# A nanobody against a NifU N-terminal domain protein

The target is a NifU N-terminal domain-containing protein from the Microgenomates group, part of a family known for iron-sulfur cluster assembly. The binder is a 121-residue nanobody.

Target sequence: MSDDLYREEILEHYKHPHNFGELSKATVTVREANASCGDLIELQLLVRSGTIVKAKFKGVGCALSLATASILTDDIQGKTVGEALRFDEQQVIALLGTEVSPMRRKCVLLPLRALDKALEKISK

Starting nanobody: QVQLQESGGGLVQAGGSLRLSCAASGTISYVDIYGWYRQAPGKEREFVAAIFLDGYTMYADSVKGRFTISRDNAKNTVYLQMNSLKPEDTAVYYCAVVAGLAGTSEFGPYWGQGTQVTVSS

The predicted pose of the binder on its target:
Amino acid sequence: MSDDLYREEILEHYKHPHNFGELSKATVTVREANASCGDLIELQLLVRSGTIVKAKFKGVGCALSLATASILTDDIQGKTVGEALRFDEQQVIALLGTEVSPMRRKCVLLPLRALDKALEKISK
Amino acid sequence: QVQLQESGGGLVQAGGSLRLSCAASGTISYVDIYGWYRQAPGKEREFVAAIFLDGYTMYADSVKGRFTISRDNAKNTVYLQMNSLKPEDTAVYYCAVVAGLAGTSEFGPYWGQGTQVTVSS
Repeated sequence: MSDDLYREEILEHYKHPHNFGELSKATVTVREANASCGDLIELQLLVRSGTIVKAKFKGVGCALSLATASILTDDIQGKTVGEALRFDEQQVIALLGTEVSPMRRKCVLLPLRALDKALEKISK
Repeated sequence: QVQLQESGGGLVQAGGSLRLSCAASGTISYVDIYGWYRQAPGKEREFVAAIFLDGYTMYADSVKGRFTISRDNAKNTVYLQMNSLKPEDTAVYYCAVVAGLAGTSEFGPYWGQGTQVTVSS
């Protein structure tokens, strides 16, 4: 049996992801994939005066990857670029509120990798 | 409602070529992302290639230089040109889409049923 039991909040995020869609006037768009597991994400941010005012994503992937993207995009809206740059794997796992097996870490890391790439482009 | 119909699979000798197609139909306003995936017996499904609405493409390392993804937006169809096929390419190939639908808040990827590709040595 796998450890696929998730908190009700995580189940809601993958069934009805928040912020799924696109931005017509995005500051940055990034795309990332986990070739070995088939996860794919496109992340768009709107940044004004150093603050992330809106985030949207699209993707194909496992439930945990989509739920993580949904939760992460909720959390970063309203944060400064500097605040969002401080996110690491441990903080993303804390937002999920559950343990993530080593096999599942790549699902969590994909949205974070996309966020890091987007913020790097903005900081340049 | 989105329906995906894959076609173009079959048996081919190593070094040969096949062209897969996947047509999307239903209440589609547009297709944003097309993807091709494959699953060999006893293995997990793996990413093969993707093409975005703006023409950006992504490929798995194992198929780069041999496979080419393309799309025809007028027909809501994605293609996968597979050249220099190897026995290791033997799998069921699936298409998946992220599509915008008129008058709906539906989300998530839509998957096809798959088409078999068999590469003999």

The site spans target strands carrying Arg31, Glu32, Ala33, Gly38, Leu40, Ile41, Glu42, Lys58, Gly59 and Val60, and loops carrying Phe20, Gly21, Glu22 and Ala35. Initially the nanobody's CDR1 faces the target's Lys58, CDR2 lies against Arg31 and Leu40, and CDR3 reaches Phe20 and Val60. Numbering is sequential along each chain and follows no antibody scheme.

All structures and binding outcomes here are predictions, with no experimental measurements behind them. Mutations are always in the nanobody, and each variant is compared with the parent, meaning the best design so far.

## The three loops on the target surface

F52E + P109W scores far below the parent. The binder's Phe52 lies against the target's Arg31, Leu40 and Glu42, while its Pro109 rests on the target's Val60. The variant cannot be placed reliably, so its contacts are unknown. An acid near Glu42 or a bulky ring in place of proline could each be responsible.

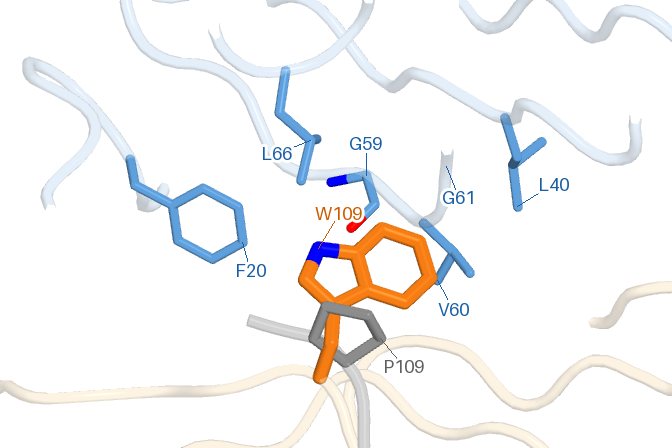
P109W near the target's Phe20, Leu40, Val60 and Leu66, with the variant overlaid on the parent's pose, the old side chain gray, the new one orange and target residues blue. Dashes in these pictures mark polar contacts in a single prediction; the text goes by what most predictions agree on, which may be fewer bonds.

For I33Y + F52D, predicted binding is much weaker. In the parent, Ile33 only grazes the target's Leu40 and Lys58, and again the variant has no dependable pose. Both variants so far trade Phe52 for an acid, which casts suspicion on that exchange, although neither isolates it.

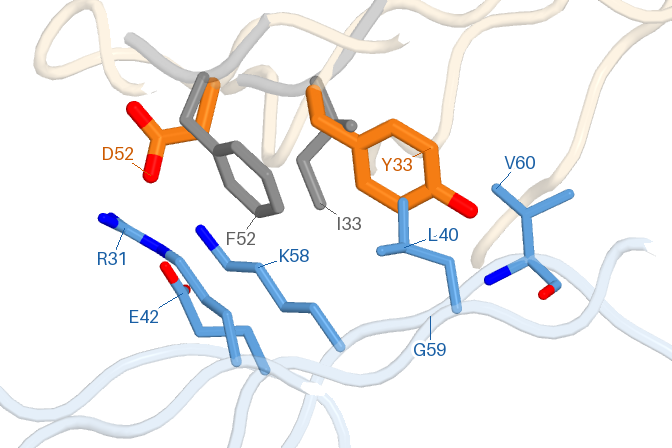
I33Y + F52D overlaid on the parent's pose, with the target's Arg31, Leu40, Glu42 and Lys58.

Y30V + P109K is predicted to be neutral. Tyr30 in CDR1 brushes the target's Glu22, whereas valine makes no lasting contact. Lys109 gives up the target's Val60, lies against Tyr14, Phe20 and Leu66, and hydrogen bonds to the Tyr14 backbone. The binder's Val98 and Phe107 also gain contacts. These additions bring no net benefit, and the parent is retained.

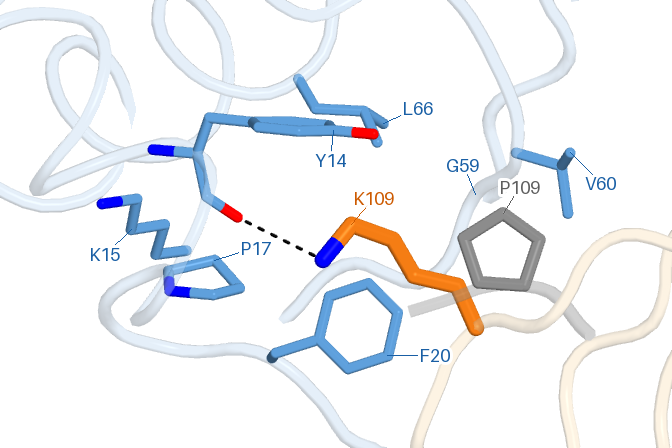
P109K among the target's Tyr14, Phe20, Val60 and Leu66.

## Around the target's Arg31 and Lys58

Y56N lowers predicted affinity. The binder's Tyr56, in CDR2, lies against the target's Arg31, and with asparagine the pose becomes uncertain. A plausible reading is that the small, polar amide offers too little nonpolar surface to the arginine side chain.

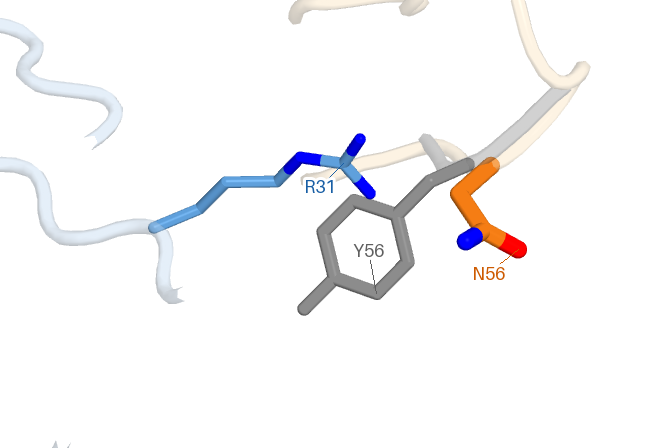
Y56N beside the target's Arg31.

D32Y is predicted to bind more tightly, and it becomes the parent. The binder's Asp32 forms a salt bridge with the target's Lys58 but also sits close to two target acids, Glu22 and Glu42. Tyrosine lies against both Glu22 and Lys58 without carrying a charge, and the binder's Phe107 gains contact with the target's Gly21. Relief of repulsion, together with the ring's broader surface, probably outweighs the lost salt bridge. An ion pair has to be judged along with its neighbors.

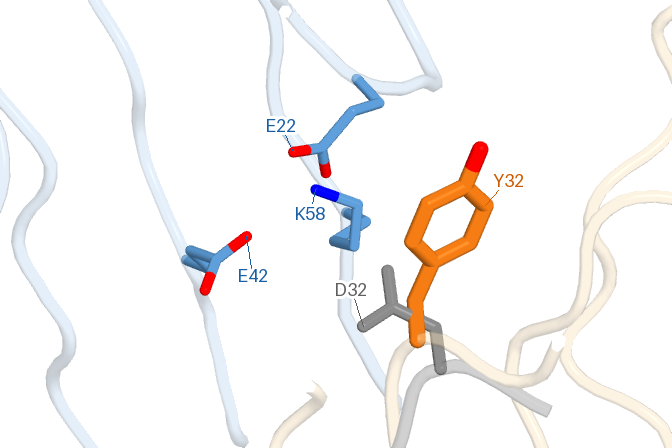
D32Y with the target's Glu22, Glu42 and Lys58.

Predicted affinity is far lower for F52D + Y56D. Both original rings contact the target's Arg31, and the variant yields no trustworthy pose. Aspartates might seem natural partners for arginine, but they remove much of the contact surface and crowd negative charge around the binder's Asp54, which already pairs with Arg31. The separate cost of each mutation is unknown.

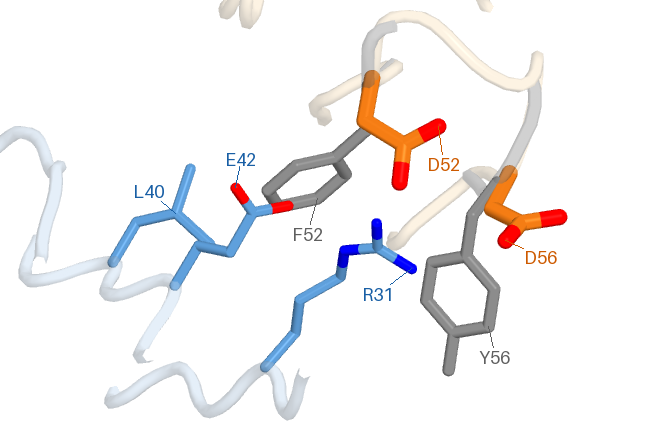
F52D + Y56D overlaid on the parent's pose, near the target's Arg31, Leu40 and Glu42.

Y56K is predicted to be strongly deleterious. Where tyrosine sits against the target's Arg31, lysine makes only glancing contact. It also brings a positive charge near another, which may explain why the penalty is larger than with asparagine.

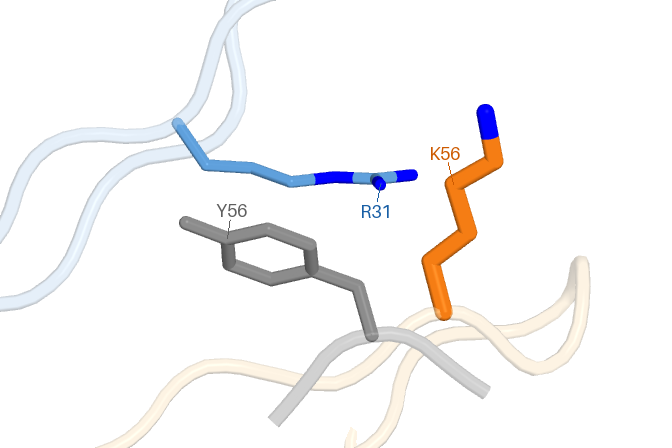
Y56K next to the target's Arg31.

With I33E, predicted binding is much weaker. In the current parent, Ile33 of CDR1 rests against the target's Lys58, yet the glutamate variant finds no reliable pose. The position probably needs nonpolar contact more than a complementary charge, since a carboxylate is costly to shield from water.

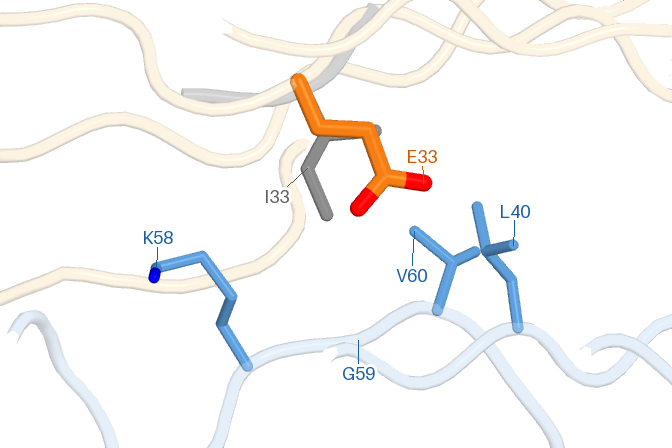
I33E overlaid on the parent's pose, with the target's Leu40, Lys58, Gly59 and Val60.

## The target's Phe20 loop and the CDR2 face

E106V scores above the parent and is carried forward alongside D32Y. Glu106 in CDR3 has no persistent target contact, whereas valine settles against the target's Phe20 and Gly21. The binder's neighboring Phe107 loses those same contacts, so the patch changes partners. A compact hydrophobic side chain seems to suit it, and removing an acid near the target's Glu22 may also help.

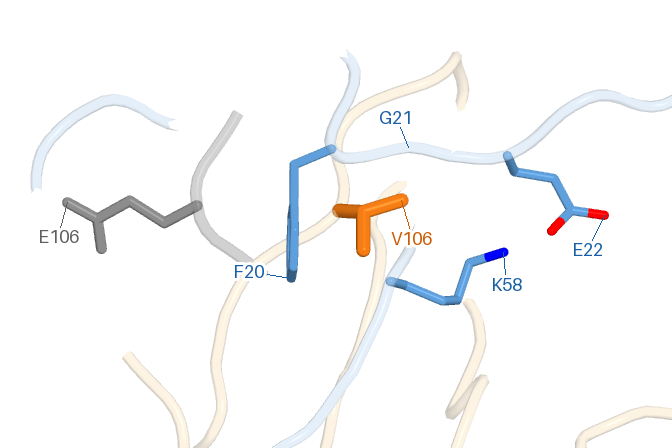
E106V by the target's Phe20, Gly21, Glu22 and Lys58, with the old binder overlaid on the new pose.

M58Y leaves predicted affinity about the same and is not kept. The binder's Met58, in CDR2, touches the target's Arg31, Glu32, Ala33 and Leu40. Tyrosine retains Ala33 and hydrogen bonds to the Arg31 backbone. Elsewhere, the binder's Phe47 gains contact with Ala35 and Leu40, its Ile33 reaches Gly59, and its Phe52 loses Leu40. The gains and losses appear to cancel.

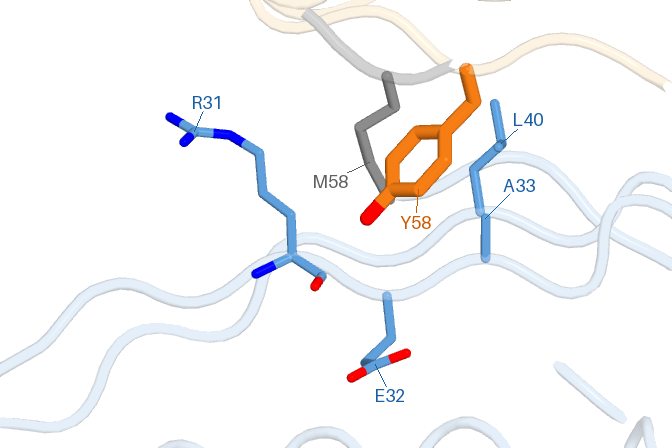
M58Y against the target's Arg31, Glu32, Ala33 and Leu40.

F52H is predicted to bind far more weakly. Phenylalanine spans the target's Arg31, Leu40 and Glu42, while the histidine variant cannot be positioned with confidence. This single mutation shows that the position is sensitive in its own right. Histidine is aromatic too, so its smaller size and greater polarity are the likely problems.

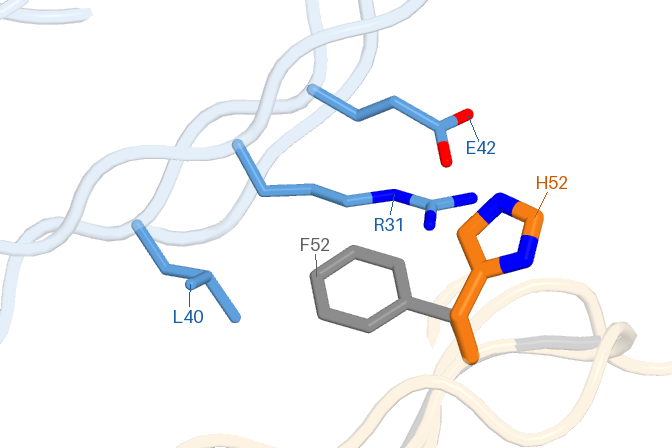
F52H overlaid on the parent's pose, with the target's Arg31, Leu40 and Glu42.

For F107Y, predicted binding is essentially unchanged, and the parent stays. With Val106 in place, either ring at binder position 107 only skims the target's Phe20. The added hydroxyl apparently has little to gain or disturb.

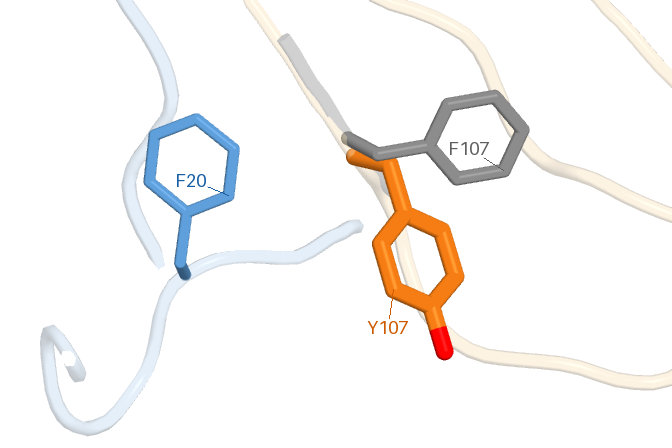
F107Y near the target's Phe20.

## Charges and side-chain surfaces along the strands

Y32D + L101Y scores well below the parent, a large drop. Aspartate restores the salt bridge to the target's Lys58 and the repulsion with Glu22, replacing the tyrosine that lay against both. Neither leucine nor tyrosine at CDR3 position 101 holds a target contact. The earlier D32Y result points toward the reversal as a cause, though an indirect effect of L101Y cannot be excluded.

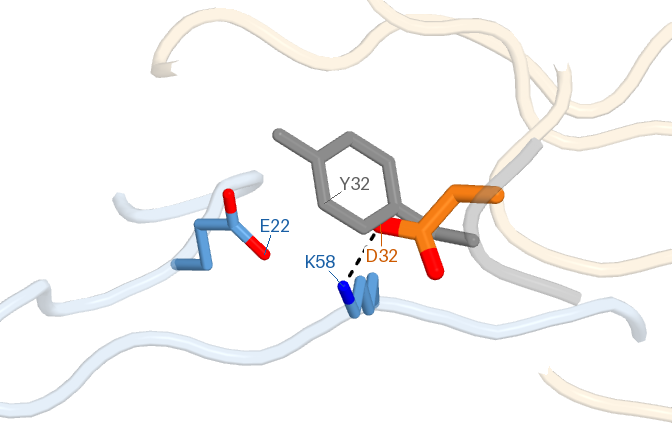
Y32D with the target's Glu22 and Lys58.

Predicted affinity is lower with F52L. Leucine keeps contact with the target's Arg31 but misses Leu40 and Glu42, and the binder's Met58 also loses Leu40. The penalty is milder than with histidine. Taken together, these variants suggest that position 52 needs both the nonpolar character and the breadth of phenylalanine.

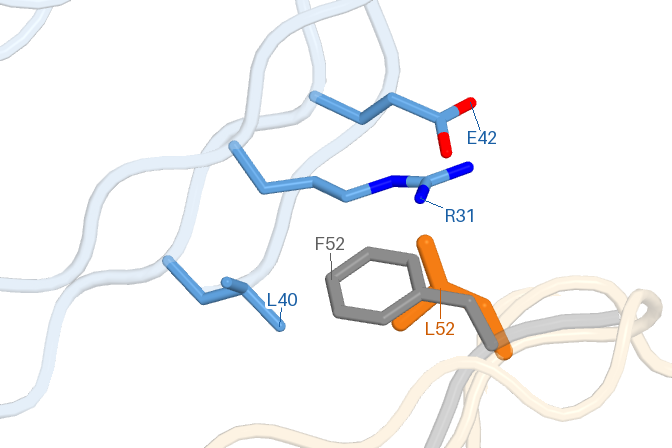
F52L beside the target's Arg31, Leu40 and Glu42.

Y56T + M58F is predicted to be beneficial, and both mutations enter the parent. Threonine preserves contact with the target's Arg31, perhaps through its methyl group, so a ring at position 56 is dispensable in this setting. Phe58 keeps methionine's contacts with the target's Arg31, Glu32 and Ala33. The target's Leu40 leaves the binder's positions 52 and 58 and meets its Phe47, which also gains Ala35, while the binder's Ile33 reaches Gly59.

Much the same rearrangement accompanies the neutral M58Y, so it does not by itself explain the gain. Neither mutation is tested alone, and the credit belongs to the pair.

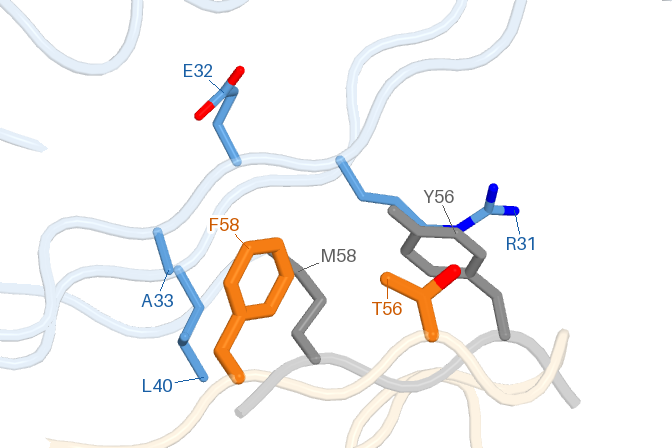
Y56T + M58F along the target's Arg31, Glu32, Ala33 and Leu40.

D54A + P109E makes predicted binding much weaker, with no well-defined pose. Alanine cannot form the salt bridge that the binder's Asp54 makes with the target's Arg31, and glutamate puts a charge where Pro109 meets the target's Val60. Either could matter, although the neutral variant containing P109K suggests that proline itself is replaceable.

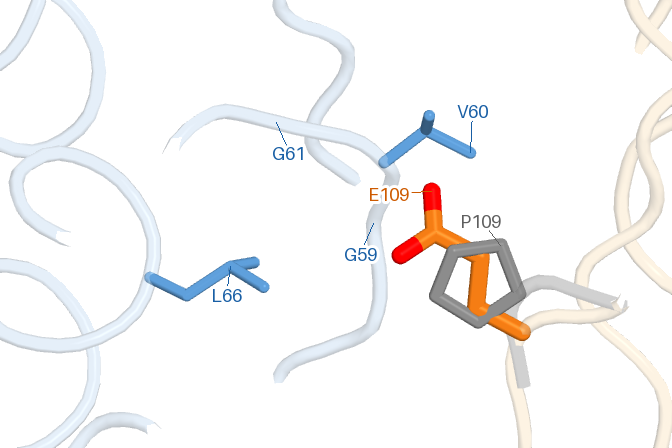
P109E overlaid on the parent's pose, near the target's Gly59, Val60, Gly61 and Leu66.

## The assembled interface

The best design carries D32Y + Y56T + M58F + E106V. It scores far above the starting nanobody, and its interface is predicted with confidence.

Final nanobody: QVQLQESGGGLVQAGGSLRLSCAASGTISYVYIYGWYRQAPGKEREFVAAIFLDGTTFYADSVKGRFTISRDNAKNTVYLQMNSLKPEDTAVYYCAVVAGLAGTSVFGPYWGQGTQVTVSS

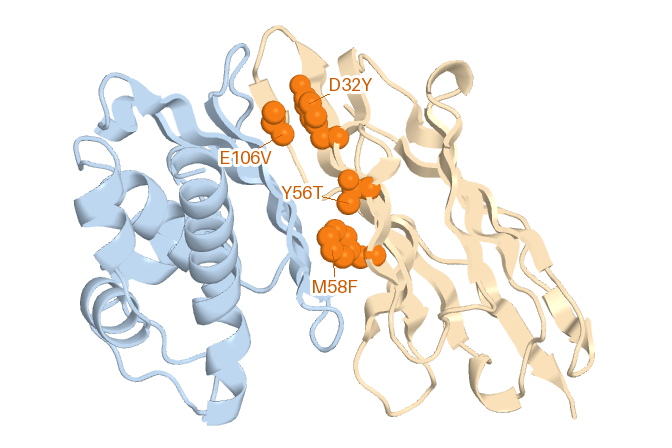
The whole final complex, with the target pale blue, the binder pale orange and side chains that differ from the start shown as orange spheres.

Around the target's Arg31, the predictions favor a mostly uncharged CDR2 surface. Phe52 is the clearest requirement, and in the final model it touches the target's Arg31, Ile41 and Glu42. Thr56 and Phe58 are favored as a pair, while Asp54 supplies a salt bridge whose individual value is untested.

At the target's Glu22 and Lys58, the predictions favor a neutral ring at binder position 32 and a nonpolar isoleucine at 33. The target's Phe20 and Gly21 suit a compact hydrophobe at 106, while 107 accepts phenylalanine or tyrosine. The framework residues Tyr37, Phe47 and Trp111, never mutated here, together cover the target's Ala35, Gly38, Leu40 and Val60.

The changes to avoid are smaller or more polar residues at 52, acids at 32 or 33, and asparagine or lysine at 56. Although this site displays many charges, the predictions mostly favor nonpolar surface laid against its side chains over added opposite charges.